Biochemist: The feature that catches my eye on this target is a proline at the very start of a helix, with a leucine just before it in a loop and acidic residues on either side. The target is the DUF7716 domain-containing protein from Variovorax paradoxus, and the binder is a 71-residue minibinder. Here are the two sequences.

Target: MANEILRMQKISLKEAIEEIENFKGWLYLSPPPWSVESEGFFYSTDVDLLPVDEKKIRDEFEAQGWKSTVSKEDIEDIIENTKNQIEDPSIDQLFEAFNFFYENDAYIEW

Starting binder: GIDLANLSVDDFDLDDPAEEARFLAALYELHARGGDKEHIKRTWKEYRAARKDREERDREARRQGLIIRRQ

Modelled complex:
Amino acid sequence: MANEILRMQKISLKEAIEEIENFKGWLYLSPPPWSVESEGFFYSTDVDLLPVDEKKIRDEFEAQGWKSTVSKEDIEDIIENTKNQIEDPSIDQLFEAFNFFYENDAYIEW
Amino acid sequence: GIDLANLSVDDFDLDDPAEEARFLAALYELHARGGDKEHIKRTWKEYRAARKDREERDREARRQGLIIRRQ
């Protein structure tokens, strides 16, 4: 189980946001407080896993302190929503929108 | 309570968190009791599809500015 986490490609939150088209699944992040440099990885459920086995994997992520956050699709929507309000938003603005979405299940108003 | 041999996503309102929790607990129990593996796989696949559909509905509601009431 620890080997599964070691095999996960680790990226920064900045990389996740800027290169979102390259990822799929759910983003897990290191424990808060977060920054654009926070470490994380995307996880996609193996469709062939039985429910108990998939739960064990997710439980291990949480046991090691990784926080499940939002899906790739949520991040895409956060970015698109922010771009509809701000021409050429900075990474810091996108990060603020990400945090707002995580806390409020809604889009930040600029 | 739940008839594990006939466990089905269709008997639960998976938009209700309490119902979803009851469904998942039942699915884990069915597996722990050595339930039919193909039934478990099919039911799990149907659950994931329903969950994905709910997530897509939630994203669309957020795009329209609607309140998502799930607690």

Structural biologist: That proline is P51 of the target. Two binder helices meet it: L27, Y28 and H31 from helix 1, and I40 and W44 from helix 2. Further along helix 2, the binder's R62 and R63 form salt bridges with the target's D74, D77 and D105. A caution first: every binding effect we discuss comes from a structure prediction model, not from a laboratory test.

Biochemist: Start with helix 1 and the tail. What verdict would you give L27M, H31M and I68V together for binding the target?

Structural biologist: Unfavourable; predicted binding drops sharply. In the incumbent, L27 packs against the target's P51, H31 covers L50 and V52, and I68 only grazes D105. The model can't place the variant with confidence, so no new contacts can be read. Perhaps flexible methionines fill this patch less well, but the three edits can't be separated. The starting design remains the incumbent.

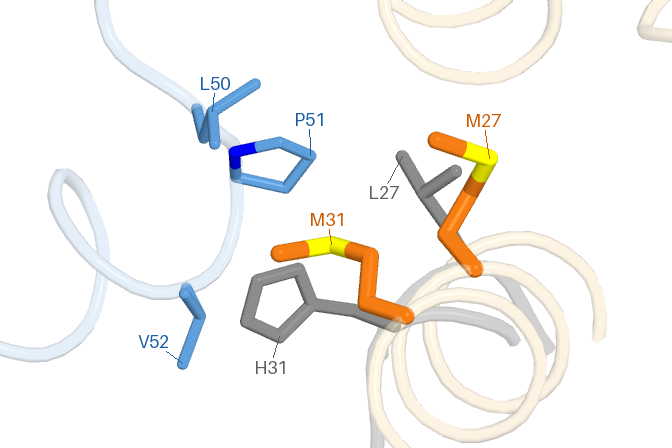
L27M and H31M near the target's L50, P51 and V52, with old side chains gray, new ones orange and target residues blue. These views use one predicted model apiece and draw its polar contacts as dashes; some don't hold up in repeat predictions, and the text doesn't count them.

Biochemist: Now helix 2. Describe the change in predicted affinity resulting from W44F, R48K and E55Q.

Structural biologist: Predicted affinity rises. W44 packs on the target's P51 and E54 and hydrogen-bonds to the backbone of L49. F44 gives up that bond but adds L50 to its packing. R48 packs on V47, whereas K48 forms a salt bridge with E54. Residue 55 just touches W26 either way. A smaller aromatic may suit the patch, though the gain belongs to the trio. All three edits are carried forward.

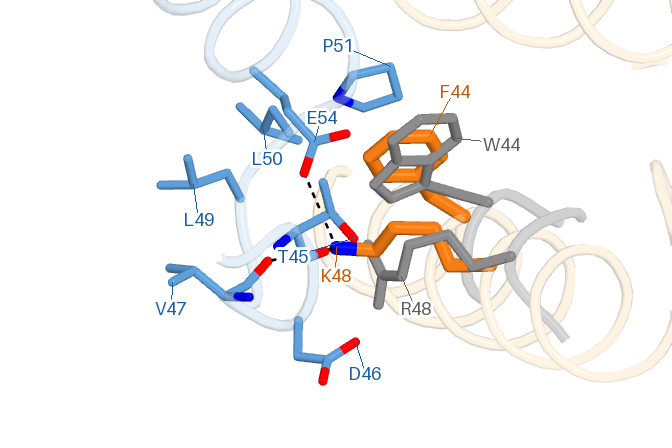
W44F and R48K beside target residues including V47, L49, L50, P51 and E54.

Biochemist: Back to helix 1. Which better describes the H31Q variant: a stronger binder than the incumbent, or a weaker one?

Structural biologist: A stronger binder, and by a large predicted margin. Like H31, Q31 packs on the target's L50 and V52, but its side chain also hydrogen-bonds to the backbone of V52. That extra polar contact is a plausible reason, since this is the only edit. It outweighs two losses elsewhere: I40's packing on L50 and K45's salt bridge with D48. Q31 joins the incumbent.

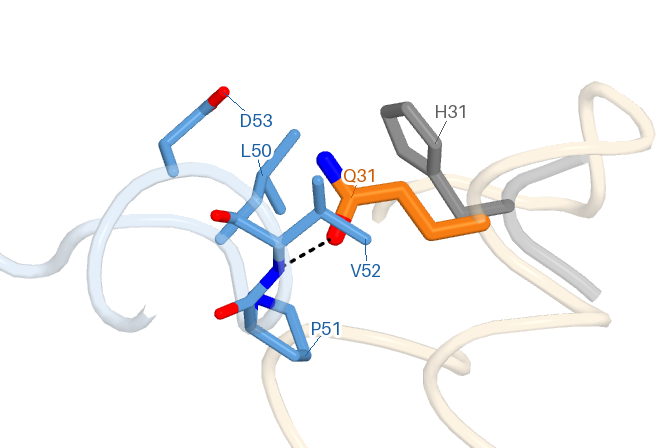
H31Q beside the target's L50, P51, V52 and D53.

Biochemist: The neighbours there are greasy. True or false: Q31L would boost the binder's affinity for the target.

Structural biologist: False; predicted affinity falls a long way. L31 packs on the target's P51 but leaves L50 and V52, and it can't make the hydrogen bond to V52's backbone. Y28 also loses K55, and R62 loses its salt bridge with D74. Leucine's lack of polarity probably costs the site here. Q31 stays.

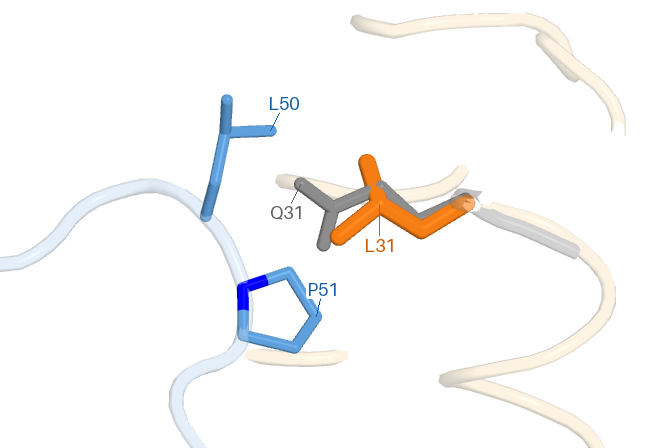
Q31L near the target's L50 and P51, with the old binder laid onto the new pose.

Biochemist: What verdict would you give F44V for binding the target?

Structural biologist: Unfavourable; predicted binding goes down. F44 packs on the target's L50, P51 and E54, while V44 keeps only P51. The whole pose shifts: L24 and Y47 of the binder pick up P51, but Y28 loses P51 and K55, and Q31 loses its hydrogen bond. The likely cause is valine's smaller side chain, which leaves the patch underfilled. F44 stays.

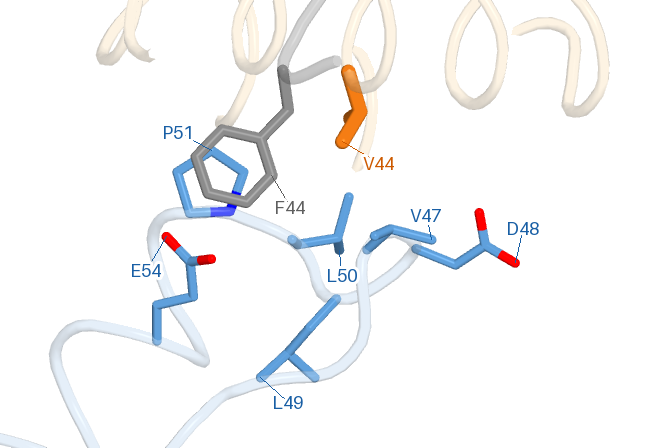
F44V beside target residues including L49, L50, P51 and E54.

Biochemist: Describe the change in predicted affinity resulting from Y28S with Q31F.

Structural biologist: Predicted affinity falls steeply. In the incumbent, Y28 packs on the target's P51, V52 and K55, next to Q31's contacts with L50 and V52. The variant has no reliable modelled pose. Serine is too small to replace a tyrosine's packing, and phenylalanine can't make Q31's side-chain hydrogen bond, but the blame can't be divided. The incumbent is unchanged.

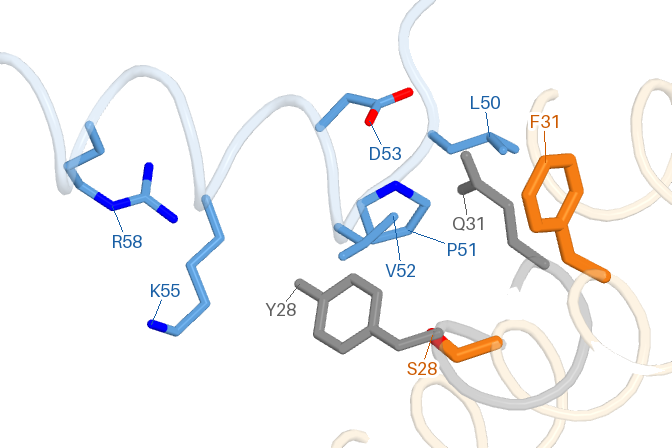
Y28S and Q31F around the target's L50, P51, V52, D53, K55 and R58.

Biochemist: Which better describes the variant with Y28R, Q31F and L66I: a stronger binder than the incumbent, or a weaker one?

Structural biologist: A weaker one, by a wide predicted margin. Again the model settles on no dependable pose. Y28 is an aromatic anchor beside the target's K55 and R58, so a positive arginine may be repelled there. L66, in the binder's tail loop, has no steady contact to lose. With Q31F present too, Y28R can't be judged alone. Nothing is carried forward.

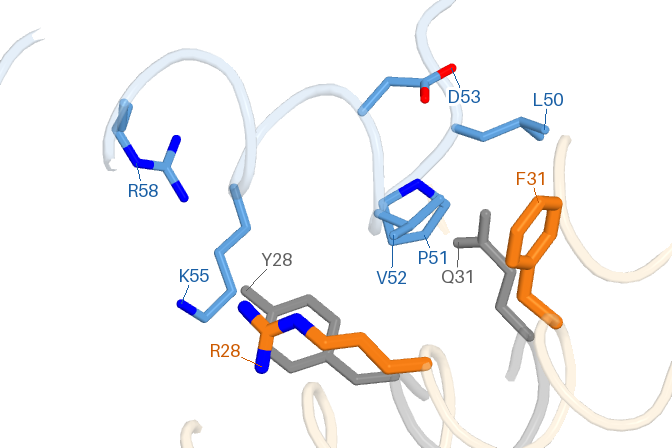
Y28R and Q31F around the target's L50, P51, V52, D53, K55 and R58.

Biochemist: On to the acidic end. True or false: R62I would boost the binder's affinity for the target.

Structural biologist: False; predicted affinity drops heavily. R62 on helix 2 forms salt bridges with the target's D74 and D105 and packs on F101, D105 and Y107. Isoleucine has no charge to offer those aspartates, which probably explains the loss, although the variant's own pose is too uncertain to read. R62 stays.

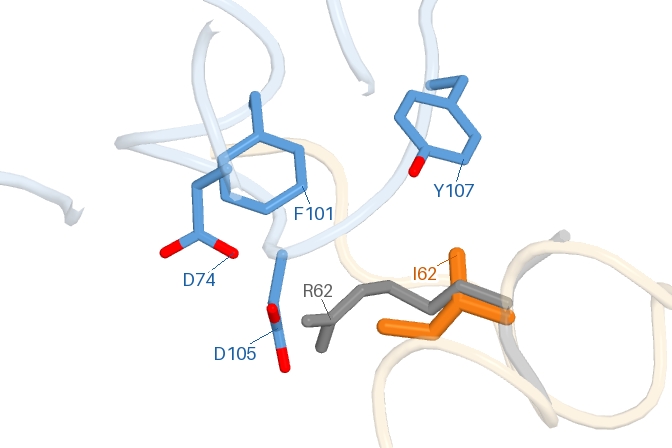
R62I near the target's D74, F101, D105 and Y107, with the variant laid onto the earlier design's pose.

Biochemist: What verdict would you give L27R with L66Y for binding the target?

Structural biologist: Unfavourable; predicted binding goes down by a large amount. L27 packs on the target's P51, and L66 touches nothing steadily. No trustworthy pose emerges for the pair. Putting a charge where a greasy side chain meets proline is the likelier problem, but L66Y was changed alongside it. Both original residues stay.

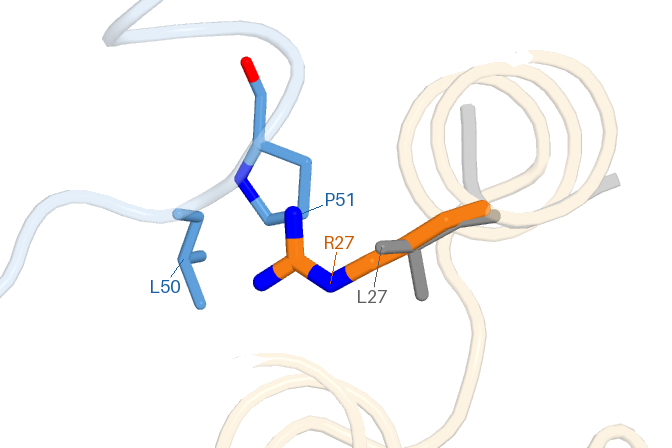
L27R near the target's L50 and P51, with the variant laid onto the earlier design's pose.

Biochemist: Describe the change in predicted affinity resulting from Q31E with F44Y.

Structural biologist: Predicted affinity falls, and far. The contacts look healthy: E31 still hydrogen-bonds to the backbone of the target's V52 and packs on P51 and V52, while Y44 keeps F44's packing and adds a hydrogen bond to E54. Only L50 at position 31 and Y28's contact with V52 are lost. Glutamate's negative charge near the target's acidic residues may hurt, but the contacts don't settle it. The incumbent holds.

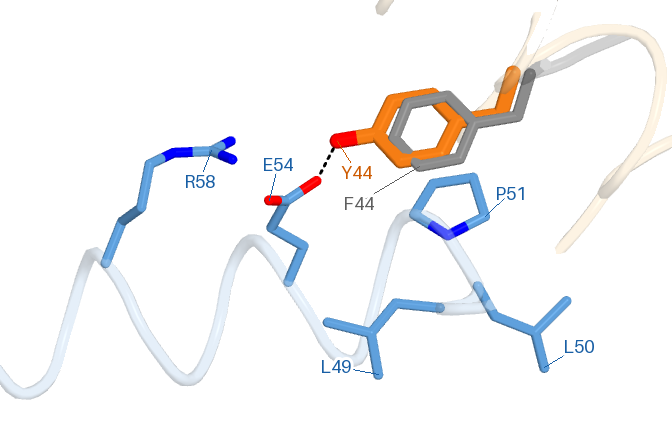
F44Y beside the target's L49, L50, P51, E54 and R58.

Biochemist: Which better describes the variant with Q31L and R70T: a stronger binder than the incumbent, or a weaker one?

Structural biologist: A weaker one, with a large predicted loss. R70 sits in the tail loop without a steady target contact, while Q31 holds L50, V52 and the latter's backbone. The variant's pose can't be relied on. Q31L was just as costly by itself, so it probably accounts for much of this, though R70T isn't tested alone. Neither edit is kept.

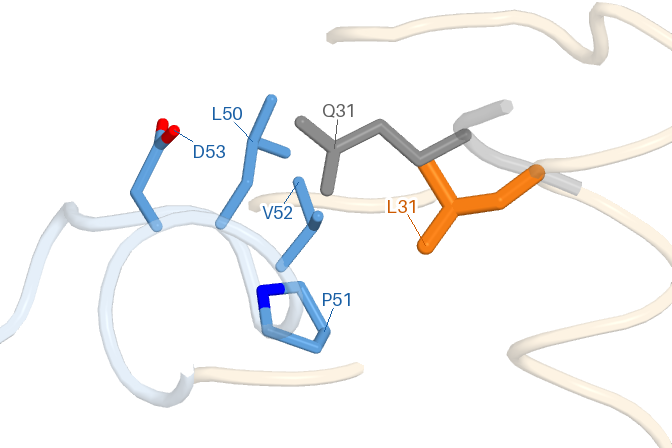
Q31L beside the target's L50, P51, V52 and D53.

Biochemist: True or false: K37N, R62I and R70N together would boost the binder's affinity for the target.

Structural biologist: False; predicted affinity falls greatly. N37 packs on the target's L50, which K37 only brushes, and residue 70 has no steady contact before or after. I62, however, merely grazes N81 and Y107, so both of R62's salt bridges are gone. The pose shifts too, and Y28 loses V52 and K55. Losing the arginine's charge fits the result, as it does for R62I alone. The incumbent stands.

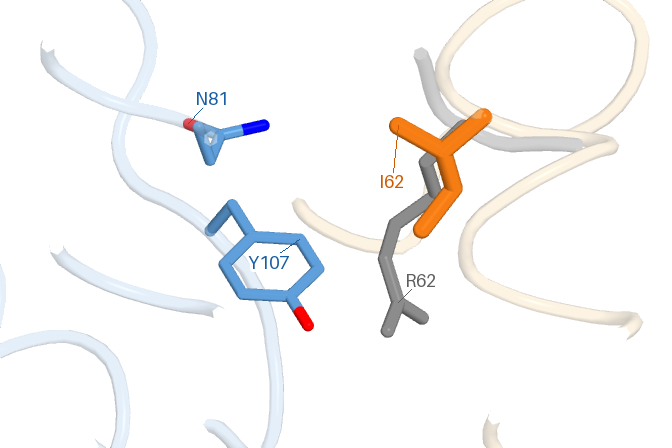
R62I near the target's N81 and Y107, with the old binder laid onto the new pose.

Biochemist: Gentler edits, then. What verdict would you give R62K with R63Q for binding the target?

Structural biologist: Unfavourable; predicted binding goes down. K62 keeps its packing on the target's F101, D105 and Y107 and its salt bridge with D105, but not the one with D74. Q63 packs on Y107 in place of R63's salt bridge with D77. Two charge pairings with the target disappear, a reasonable explanation, but the edits share the blame. Both arginines stay.

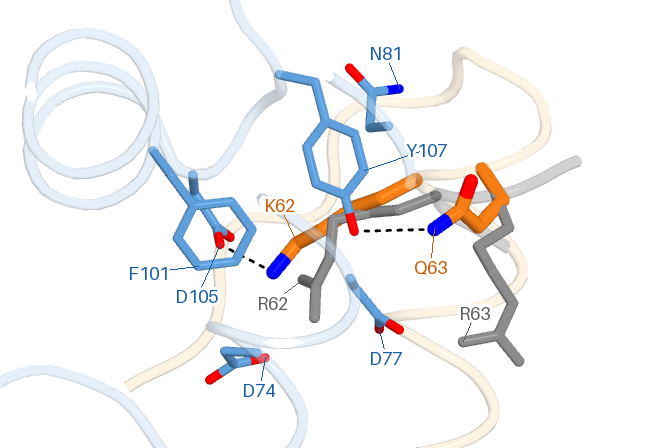
R62K and R63Q beside target residues including D74, D77, D105 and Y107.

Biochemist: Describe the change in predicted affinity resulting from L66E.

Structural biologist: Predicted affinity holds steady. Neither L66 nor E66 makes a steady contact with the target, so swapping a greasy side chain for a charged one in this part of the tail loop has little to act on. With no gain to bank, L66 stays in the incumbent.

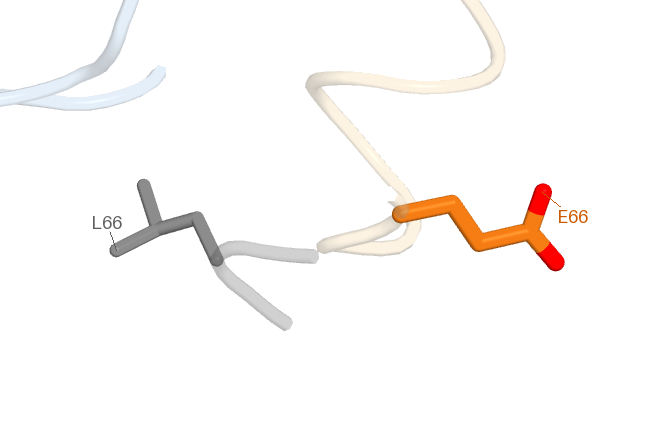
L66E in the binder's tail loop, with the old binder laid onto the new pose and no target residue close enough to draw.

Biochemist: Which better describes the variant with K48R and R70K: a stronger binder than the incumbent, or a weaker one?

Structural biologist: A stronger binder, by prediction. K48 has a salt bridge with the target's E54. R48 trades it for packing on V47 and a side-chain hydrogen bond to V47's backbone. K70 just reaches D105, where R70 had no steady contact. Arginine's larger polar group may help at 48, but the edits came as a pair. Both are carried forward.

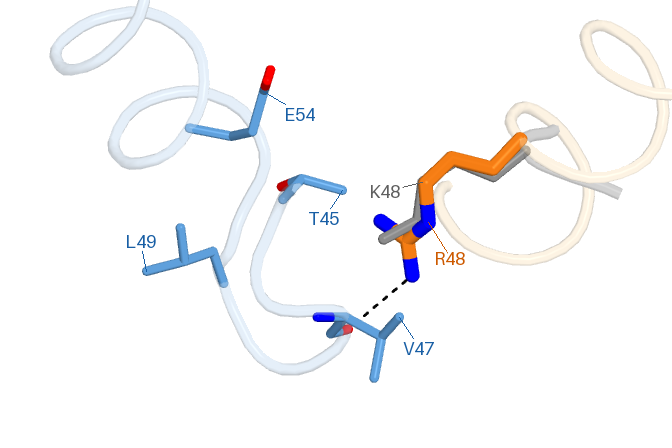
K48R beside the target's T45, V47, L49 and E54.

Biochemist: True or false: Q31F, K37I and R63P together would boost the binder's affinity for the target.

Structural biologist: False; predicted affinity falls far. At stake are Q31's contacts with the target's L50 and V52, K37's light touch on L50 and R63's salt bridge with D77. The model finds no convincing pose. Proline tends to disrupt a helix and carries no charge for D77, so R63P is a suspect, but not the only one. The incumbent is unchanged.

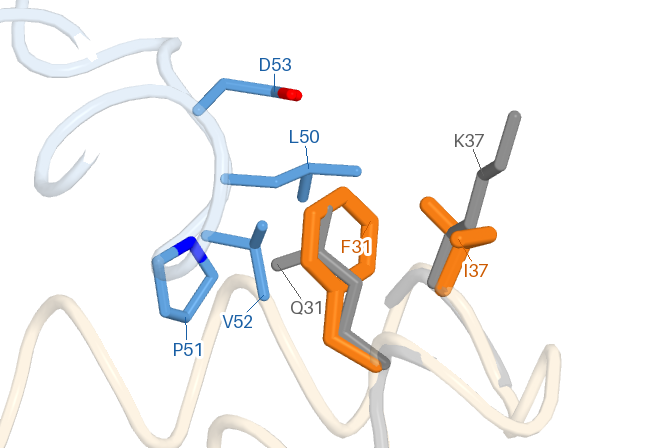
Q31F and K37I near the target's L50, P51, V52 and D53, with the variant laid onto the earlier design's pose.

Biochemist: What verdict would you give K37T, F44V and K70N for binding the target?

Structural biologist: Unfavourable; predicted binding falls substantially. F44 packs on the target's L50, P51 and E54, while K37 and K70 each have only a marginal contact, with L50 and D105. The variant's placement is too unsure to interpret. Valine's small size is a likely contributor, since F44V alone also weakens the prediction, but the drop here is larger and the contacts don't say why. All three residues stay.

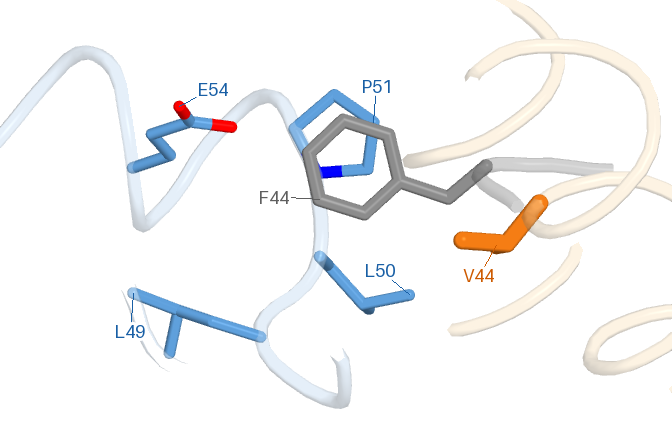
F44V beside the target's L49, L50, P51 and E54.

Biochemist: Describe the change in predicted affinity resulting from L27I with Q31M.

Structural biologist: Predicted affinity falls by a large amount. L27 packs on the target's P51, and Q31 bonds to V52's backbone while covering L50 and V52. No firm pose comes back. Methionine can't supply glutamine's hydrogen bond, which may matter most, yet L27I can't be cleared. Neither edit is carried forward.

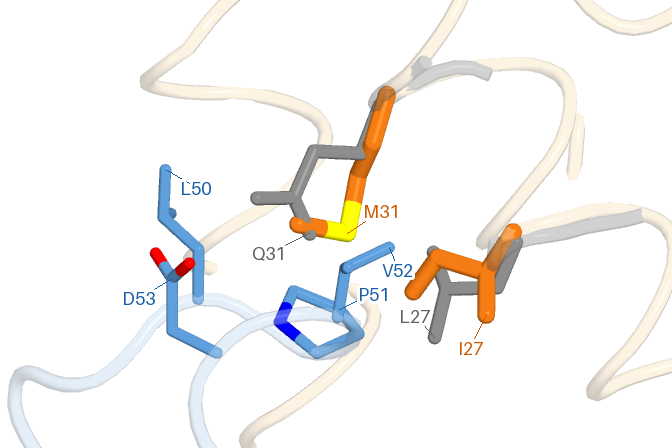
L27I and Q31M near the target's L50, P51, V52 and D53, with the variant laid onto the earlier design's pose.

Biochemist: So which design stands at the end?

Structural biologist: The K48R and R70K variant, which also carries H31Q, W44F and E55Q. Position 48 is back to its original arginine. It is predicted to bind far better than the starting design, with a confident modelled interface.

Final binder: GIDLANLSVDDFDLDDPAEEARFLAALYELQARGGDKEHIKRTFKEYRAARKDRQERDREARRQGLIIRKQ

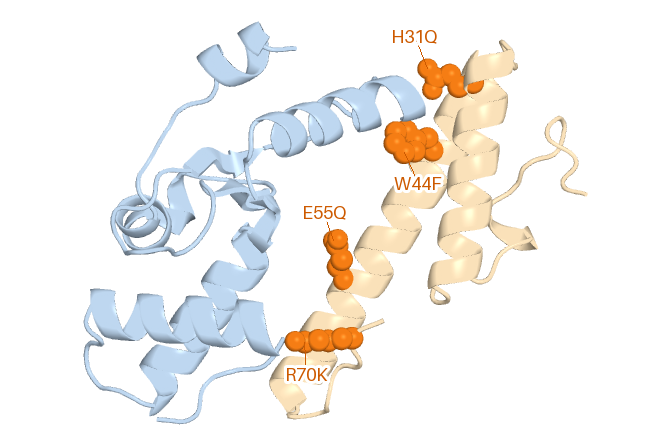
The whole final complex, with the target pale blue, the binder pale orange and the side chains that differ from the start shown as orange spheres.

Biochemist: What does this target want from a binder?

Structural biologist: The predictions favor three things. Around P51, they favor a snug, mostly greasy surface: phenylalanine at 44, where valine is worse, with L27 and Y28 left alone, although their replacements were only tried in combinations. At 31, they favor glutamine, a neutral polar side chain that packs and also bonds to V52's backbone. Leucine alone is much worse there, and the variants carrying methionine, phenylalanine or glutamate also fail. Glutamate keeps the bond, so the bond alone isn't enough.

At the acidic end, they favor arginine at 62 to pair with D74 and D105. Isoleucine is costly, and lysine comes out worse when paired with R63Q. Keeping R63 opposite D77 looks prudent, but it is never tested by itself. Position 48 accepts lysine or arginine within improving variants, so its preference stays open. Position 66 tolerates a charge and offers little to gain.